# Minibinder variants against a Curtobacterium immunity protein

A binder at this site has to satisfy the backbone hydrogen-bonding groups of an exposed β-strand while fitting the mixture of aromatic, aliphatic and charged side chains around it. The target is immunity protein 26 of a polymorphic toxin system from Curtobacterium, and the binder is a 67-residue minibinder. All structures and binding outcomes here are computed predictions, not measurements.

Target sequence: MSPKRTIFDVTEGDVFCVPLSDGTAYVGQVVDAGRHVLFVVVFDHPVDVPVRAAEALRALQHDPLVASLTFDARFSPGMWEIVTNAPADRRRFLPARTWGFPETGGVRITNFDGSRTRFATAEEAATIPLKTTRSPMLIEDFLLMHAGIGPYNPALEEARYVPVPSSAELFDE

Starting binder: MKKIVETKNGLKVELTKKSDGIVIVIYDGDQILMNFLAQDEHITFEQGMDLAKEHAKEDIGIDIEYL

A model of the two together, with the target as the first chain:
């Protein structure tokens, strides 16, 4: 198998498709492109394969379905094909994260780029998730389940987007 | 199943295998510096250690080298 792209070719704003086994694809966007870990959003609007750029851009206007850190394992071999690029809504989507435990000095919250940390409020400790990086295969399994093609597995529901205040909102950025 | 790995700069990285991934905690003595979840049902401890190295650099500016 020849790789079609490497992770250093993936840039912020890249719009990609996640093909399913039924001839449709979900559309996602790279909101942050780290060296080996990406932040992606997948939108709740499947389209027919082959995915054209105009269709992909319209999908970005739909509700988020997944917002997650992930690995590049599907981009490098071209399985998640990039179809276009558009500005990404970093302020809307990039999360803060909580860490620590009450019994070990308290729960803290850190902004997306790691430059600012403070104690979390009680509400933040309850609602802002621990930093989680999900395999692209787990994201695919969630999408298959959501589309009614793959088996129901309630553990996959943890991948579903839940709207919480973003890093920019929590840190006034 | 659990693995604890020490680093050259005296930190400990604790990896705890769960059914859907690995929970990773980085300690300096008794203090937690960071923790996170790698959600991948087939993830190995070596892959978790690589991810811990990446996230420590990103989040707390520490270059991890394992002993």
């Amino acid at each position: 198998m020849s790789p079609k792209r490497t992770i250093f070719d993936v840039t912020e704003g890249d719009v990609f498709c996640v093909p399913l086994s039924d001839g449709t694809a979900y559309v996602g966007q790279v909101v942050d492109a780290g060296r080996h870990v990406l932040f992606v959003v997948v939108f709740d609007h499947p389209v027919d394969v082959p995915v054209r750029a105009a269709e992909a851009l319209r999908a970005l206007q739909h509700d988020p379905l997944v917002a997650s850190l992930t690995f590049d394992a599907r981009f490098s071999p071209g399985m998640w094909e990039i179809v276009t690029n558009a500005p990404a809504d970093r302020r809307r989507f990039l999360p803060a994260r909580t860490w620590g435990f009450p019994e070990t000095g308290g729960v803290r919250i850190t902004n997306f780029d790691g430059s600012r940390t403070r104690f979390a409020t009680a509400e933040e400790a309850a609602t802002i998730p621990l930093k989680t990086t999900r395999s692209p295969m787990l994201i695919e399994d969630f999408l298959l389940m959501h589309a009614g093609i793959g088996p129901y597995n309630p553990a996959l529901e943890e991948a579903r987007y839940v709207p919480v205040p973003s890093s920019a909102e929590l840190f006034d950025e | 199943m659990k693995k604890i790995v020490e680093t050259k700069n005296g930190l400990k990285v604790e990896l705890t295998k769960k059914s859907d991934g690995i929970v990773i905690v980085i300690y300096d003595g008794d203090q937690i510096l960071m923790n996170f979840l790698a959600q991948d049902e087939h993830i190995t401890f070596e892959q978790g250690m690589d991810l811990a190295k990446e996230h420590a650099k990103e989040d707390i500016g520490i270059d991890i080298e394992y002993l």

The binder's fourth strand lies along the target strand, with L37 and Q39 making backbone hydrogen bonds to target K131, T133 and S135. Binder I32 and N35 meet the target loop around F101. From the binder's helix, L51 touches target F71, while E58 and D59 form salt bridges with target K131.

## Q39→N and L51→F

With Q39→N and L51→F introduced, predicted affinity falls, and the start remains the running best. The variant cannot be placed reliably. Asparagine may be too short for the hydrogen bonds Q39 makes to target R134 and E158, or phenylalanine may crowd target F71.

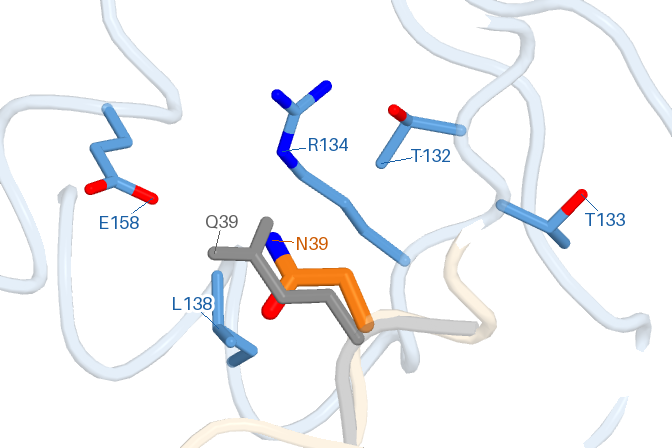
Q39→N laid onto the earlier pose, with the old side chain gray, the new one orange, and target T132, T133, R134, L138 and E158 blue. Dashes in these pictures mark polar contacts in a single prediction; the description keeps to bonds found in a majority of the models.

## L37→F

Swap in L37→F and the predicted binding ends up far stronger, making this the running best. Like leucine, F37 pairs with the backbone of target K131 and T133 and rests against T132. Elsewhere, binder I32 gains contact with target W99, and binder Q39 a hydrogen bond to the backbone of target A155. The ring may seat the whole strand better, though its own contacts do not explain the gain.

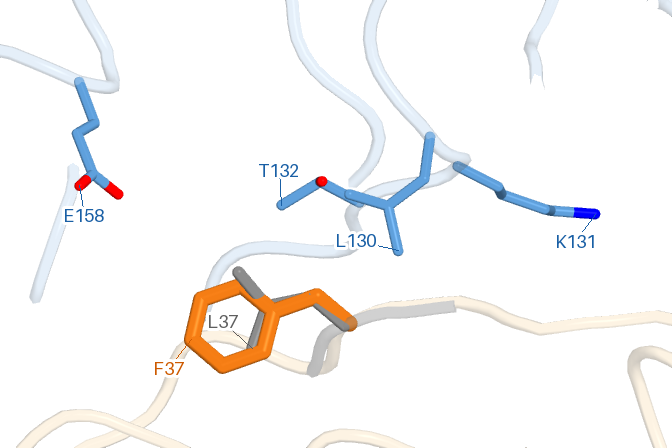
L37→F beside target L130, K131, T132 and E158.

## F37→T and L51→M

Relative to the running best, F37→T with L51→M makes a much poorer predicted binder, and neither is kept. Its position on the target is uncertain. Losing the ring beside target T132 is a plausible cause, but the methionine, replacing a leucine that meets target F71, could contribute.

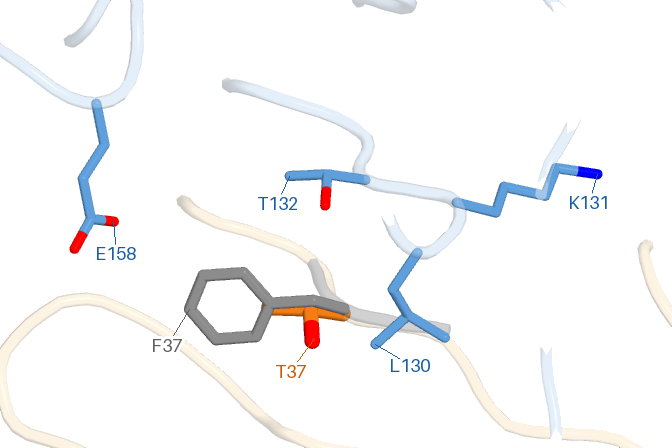
F37→T beside target L130, K131, T132 and E158.

## E41→K

Introducing E41→K is expected to lower binding, so glutamate stays. In its binder loop, E41 only grazes target N153, and lysine finds no lasting partner. Reversing the charge looks attractive with target D141 nearby, yet no salt bridge forms. The contacts leave this loss unexplained.

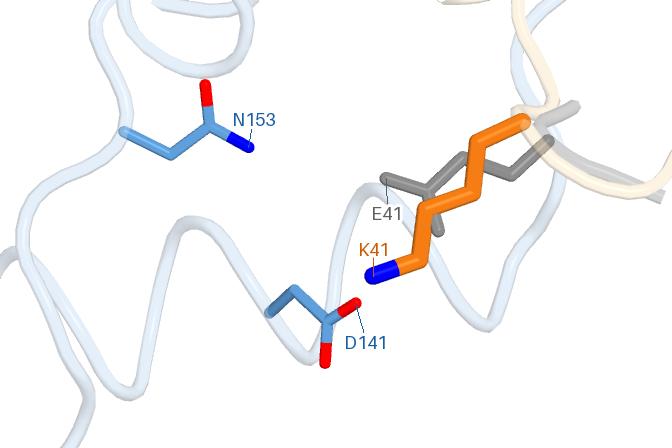
E41→K near target D141 and N153.

## F37→L and Q39→H

Computationally, the binder carrying F37→L and Q39→H binds very unfavorably compared with the running best and is set aside. No dependable arrangement emerges. Returning to leucine undoes a large gain, which could be explanation enough. Whether histidine can replace glutamine against target R134 and L138 remains open.

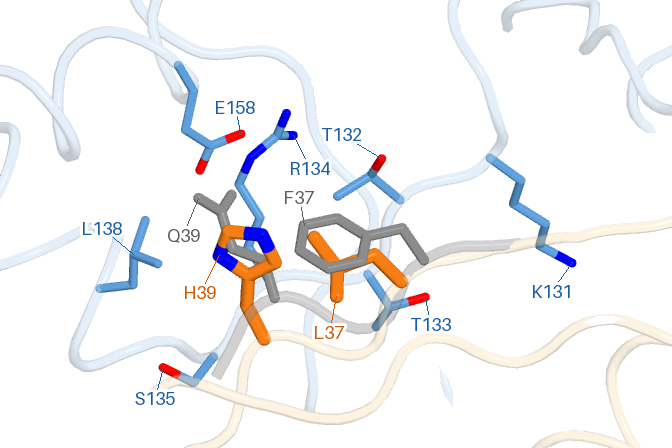
Q39→H and F37→L along target K131 to S135, with L138 and E158.

## N35→Y

With N35→Y introduced, modelled affinity drops sharply, and asparagine is retained. On the pairing strand, N35 touches target W99 and hydrogen-bonds to the backbone of target G100. Tyrosine lies against target W99, G100 and L130 but lacks that bond. Binder E54 gains hydrogen bonds to the backbone of target H36 and V37 without rescuing the design. A compact polar group seems to suit position 35 better than a large ring.

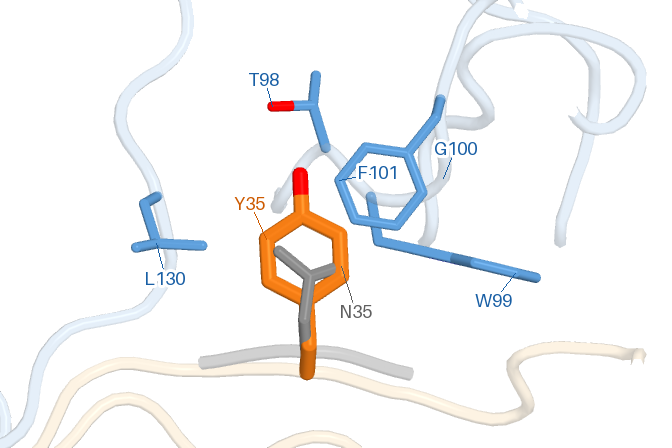
N35→Y among target W99, G100, F101 and L130.

## V23→F and A38→V

Swap in V23→F and A38→V and the design ends up a stronger predicted binder, so both carry forward. On the third strand, V23 has no steady contact, whereas F23 reaches target L130. On the fourth, A38 only brushes target T133, whereas V38 meets target F71. Each adds hydrophobic contact, and either could supply the gain.

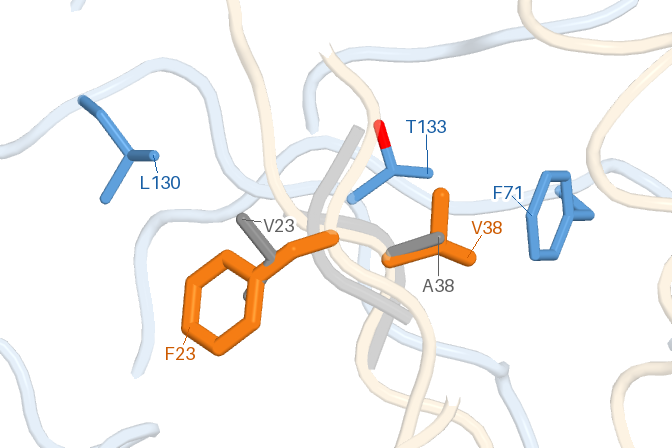
A38→V and V23→F with target F71, L130 and T133.

## D30→K and I32→V

Relative to the running best, D30→K with I32→V makes a better predicted binder, and both are kept. Binder loop residue D30 has no regular partner, and K30 just reaches target T104. On the fourth strand, valine keeps isoleucine's contact with target F101 but gives up T104. These small shifts do not account for the improvement.

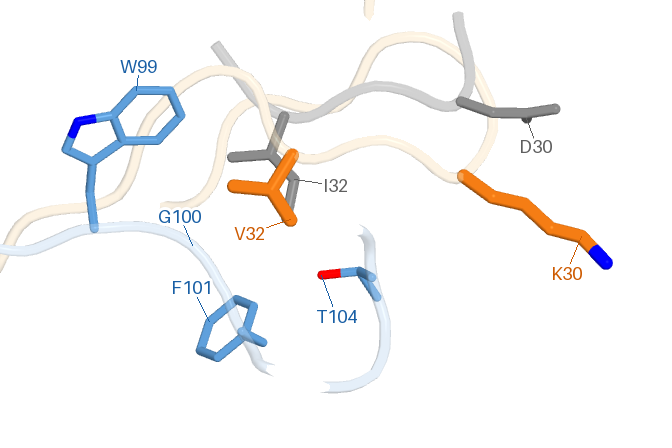
I32→V and D30→K near target W99, G100, F101 and T104.

## V32→A and D40→P

Introducing V32→A and D40→P is predicted to lower binding greatly, and the running best stands. The complex is too uncertain to read. Alanine may offer too little surface to target F101, while proline may distort the binder loop where D40 meets target S135.

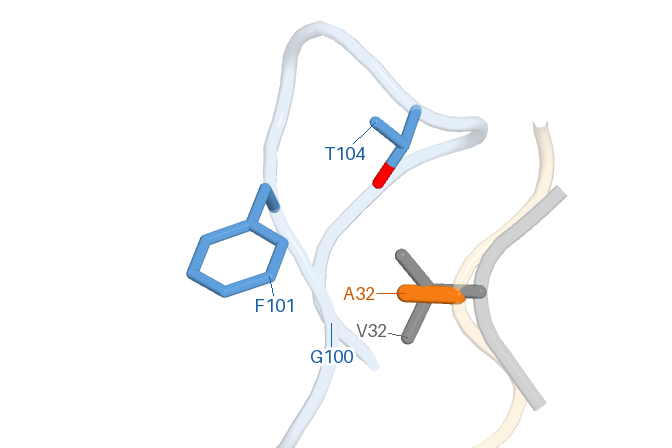
V32→A near target G100, F101 and T104.

## N35→D and D40→L

Computationally, the binder carrying N35→D and D40→L binds much less favorably and is dropped. Aspartate keeps the contact with target W99 and a hydrogen bond to G100, but loses F101. Leucine still meets target S135, while binder Q39 loses its bond to target A155. Placing a charge against the aromatic loop may be costly, though the leucine could also be responsible.

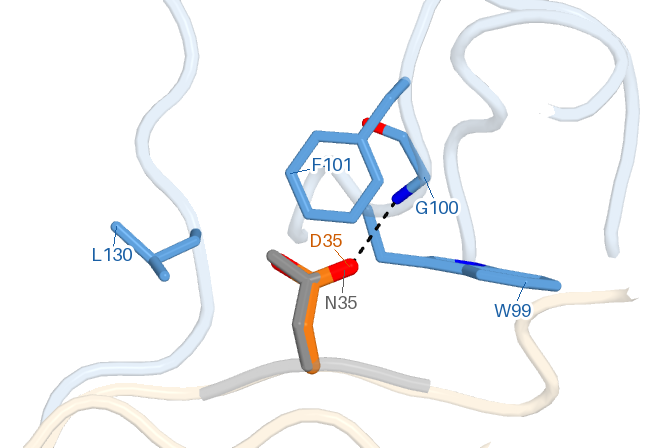
N35→D among target W99, G100, F101 and L130.

## V25→W and E54→T

With V25→W and E54→T introduced, computed affinity falls steeply, so neither is adopted. Position 25, on the binder's third strand, still touches target F101, and helix position 54 still touches target H36. Tryptophan's bulk or the loss of glutamate's reach and charge might matter, but the unchanged partners offer no explanation.

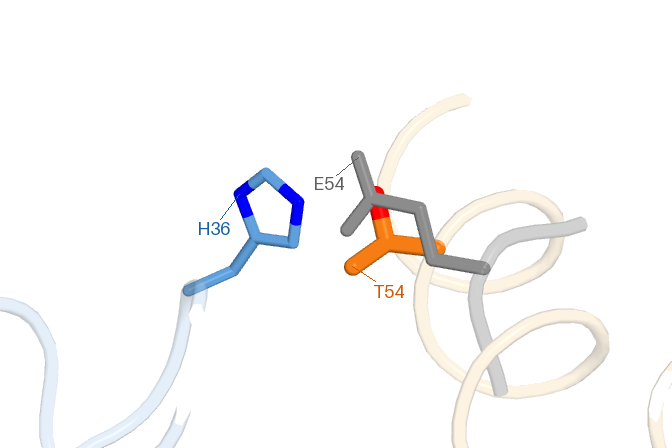
E54→T beside target H36.

## N35→I and D40→Q

Swap in N35→I and D40→Q and predicted binding ends up far weaker, leaving the running best in place. The binder has no trustworthy placement. Isoleucine's side chain cannot hydrogen-bond to target G100, a possible cost that cannot be separated from the change beside target S135.

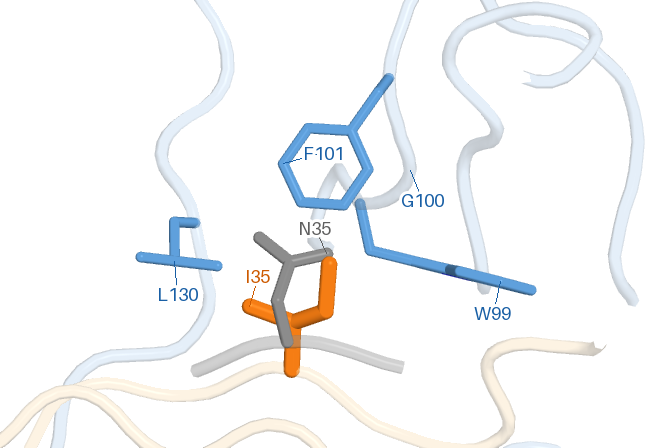
N35→I among target W99, G100, F101 and L130.

## L51→P and E54→A

Relative to the running best, L51→P with E54→A makes a roughly equivalent predicted binder and is not carried forward. These helix positions keep their respective contacts with target F71 and H36. Small gains elsewhere, including a hydrogen bond from binder H55 to target T133, may offset a cost. Proline usually disrupts helices, so this tolerance deserves caution.

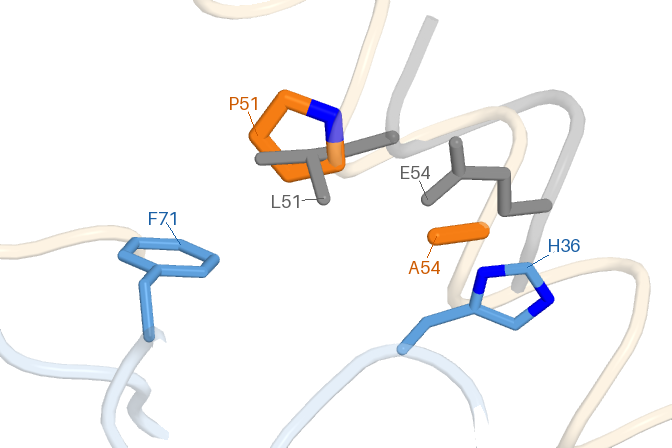
L51→P and E54→A with target H36 and F71.

## V25→F and N35→V

Introducing V25→F and N35→V is expected to weaken binding severely, and both are discarded. F25 retains contact with target F101. V35 touches target W99 but loses F101 and the hydrogen bond to G100, and binder V32 also parts from target F101. The hold on this loop appears to loosen, through either substitution or both.

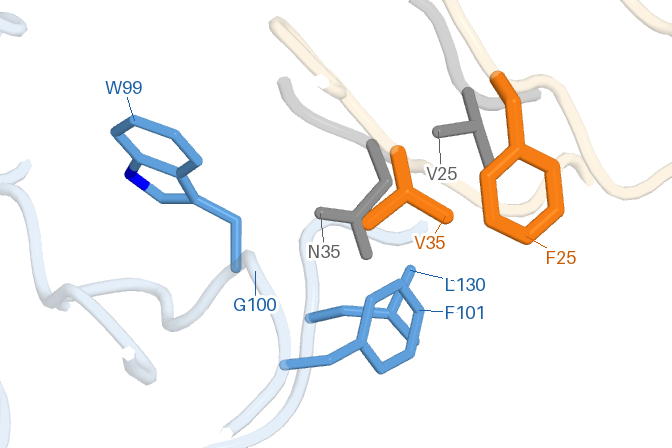
N35→V and V25→F with target W99, G100, F101 and L130.

## M34→L and V38→T

Computationally, the binder carrying M34→L and V38→T binds comparably to the running best, which stays. Both sit on the pairing strand. Leucine, like methionine, only skims target W99. Threonine keeps valine's contact with target F71, perhaps because they share a branched shape.

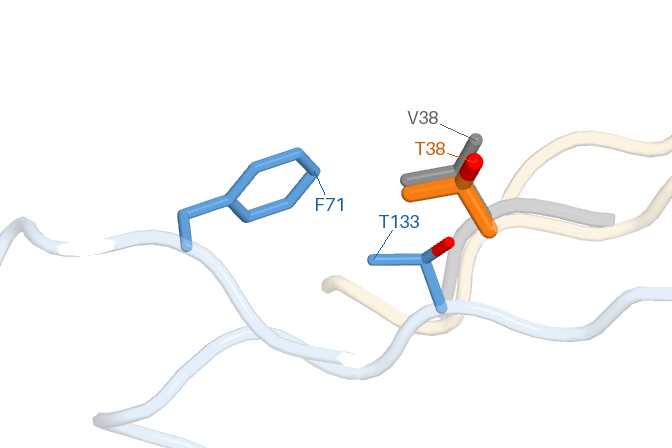
V38→T beside target F71 and T133.

## M34→E and Q39→K

With M34→E and Q39→K introduced, predicted affinity holds about steady, and neither is kept. E34 forms a salt bridge with target R97 as binder D59 loses its own. K39 preserves the backbone pairing and lies against target T132, R134 and E158, but lacks glutamine's hydrogen bonds to R134 and A155. These exchanges may roughly cancel.

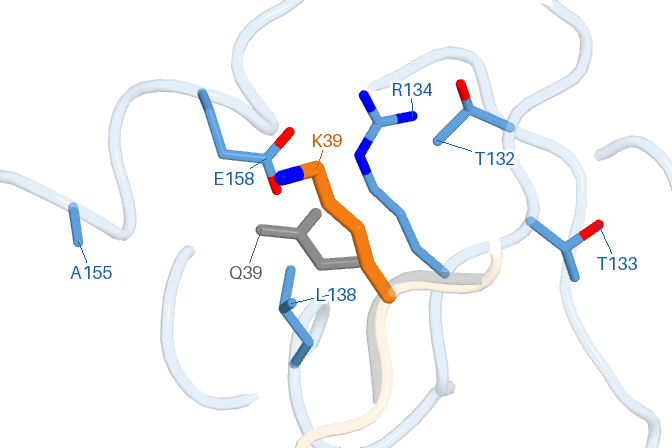
Q39→K among target T132, T133, R134, L138, A155 and E158.

## N35→S and Q39→N

Swap in N35→S and Q39→N and the design ends up a much weaker predicted binder, so it goes no further. Serine makes only glancing contacts and loses the hydrogen bond to target G100. N39 maintains the backbone pairing but loses the bonds to target R134 and A155. Both side chains may be too short, despite remaining polar.

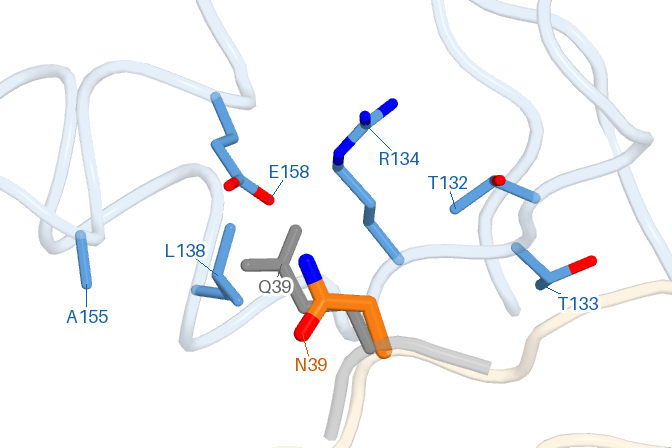
Q39→N among target T132, T133, R134, L138, A155 and E158.

## E41→P and H55→W

Relative to the running best, E41→P with H55→W makes a better predicted binder, and both carry forward. On the helix, H55 touches only target K131, while tryptophan spans target V37, F71, K131 and T133. Proline trades a faint contact with target N153 for one with L138, and binder D59 loses its salt bridge to target R97. Broader packing by the indole is a plausible benefit, though a stiffer loop could also help.

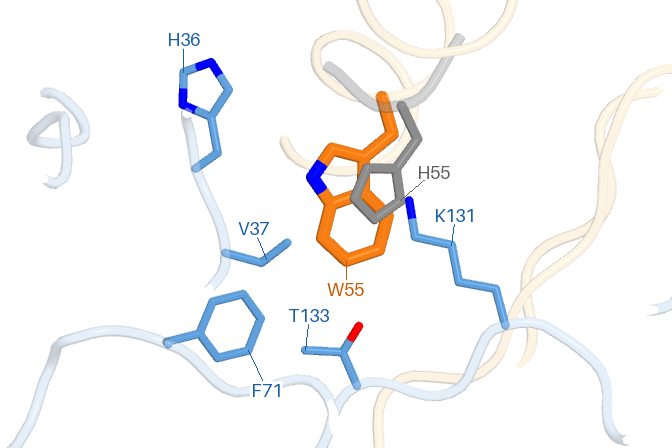
H55→W among target H36, V37, F71, K131 and T133.

## N35→I and Q47→E

Introducing N35→I and Q47→E is predicted to lower binding sharply, and neither is retained. Isoleucine contacts target W99, G100, F101 and L130 without the hydrogen bond to G100, while binder F37 loses target L130. Helix position 47, previously without a steady partner, now meets target M1. Added packing apparently fails to replace the asparagine, although the glutamate's share is unknown.

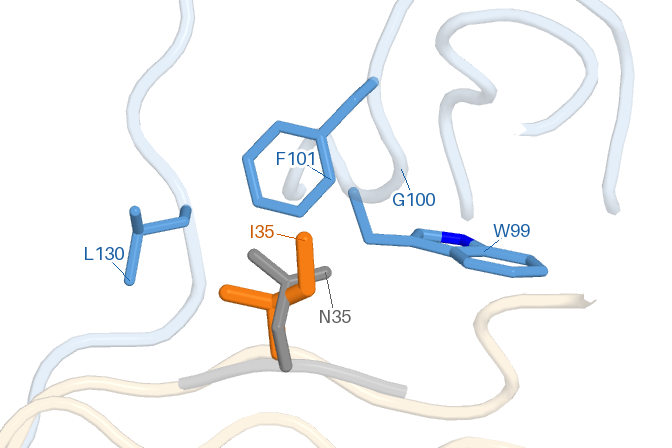
N35→I beside target W99, G100, F101 and L130.

## The best design overall

The best design combines V23→F, D30→K, I32→V, L37→F, A38→V, E41→P and H55→W. It is predicted to bind far better than the start, with a confidently modelled interface.

Final binder: MKKIVETKNGLKVELTKKSDGIFIVIYDGKQVLMNFFVQDPHITFEQGMDLAKEWAKEDIGIDIEYL

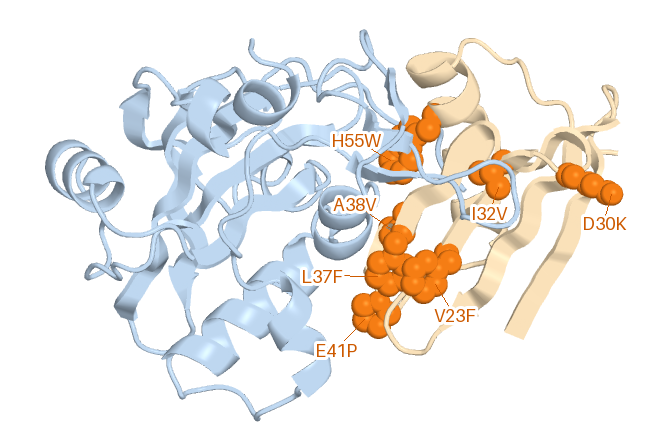
The final complex, with the target pale blue, the binder pale orange and side chains that differ from the start as orange spheres.

## What this target wants

The predictions favor a binder strand paired with target K131, T133 and S135 through positions 37 and 39. Phenylalanine at 37 gives the clearest individual gain. Glutamine at 39 adds a hydrogen bond to target R134, though lysine is tolerated alongside M34→E. Position 35 favors asparagine, a small neutral amide that bonds to the backbone of target G100. Every design replacing it fares far worse, although only tyrosine is tested alone.

Around that strand, the predictions favor hydrophobic packing: binder F23 against target L130, binder V25 and V32 against target F101, and binder V38 and W55 against target F71. This evidence comes from paired substitutions, and threonine also appears acceptable at 38. The predictions argue against replacing N35, shrinking F37, shortening Q39 or putting lysine at 41.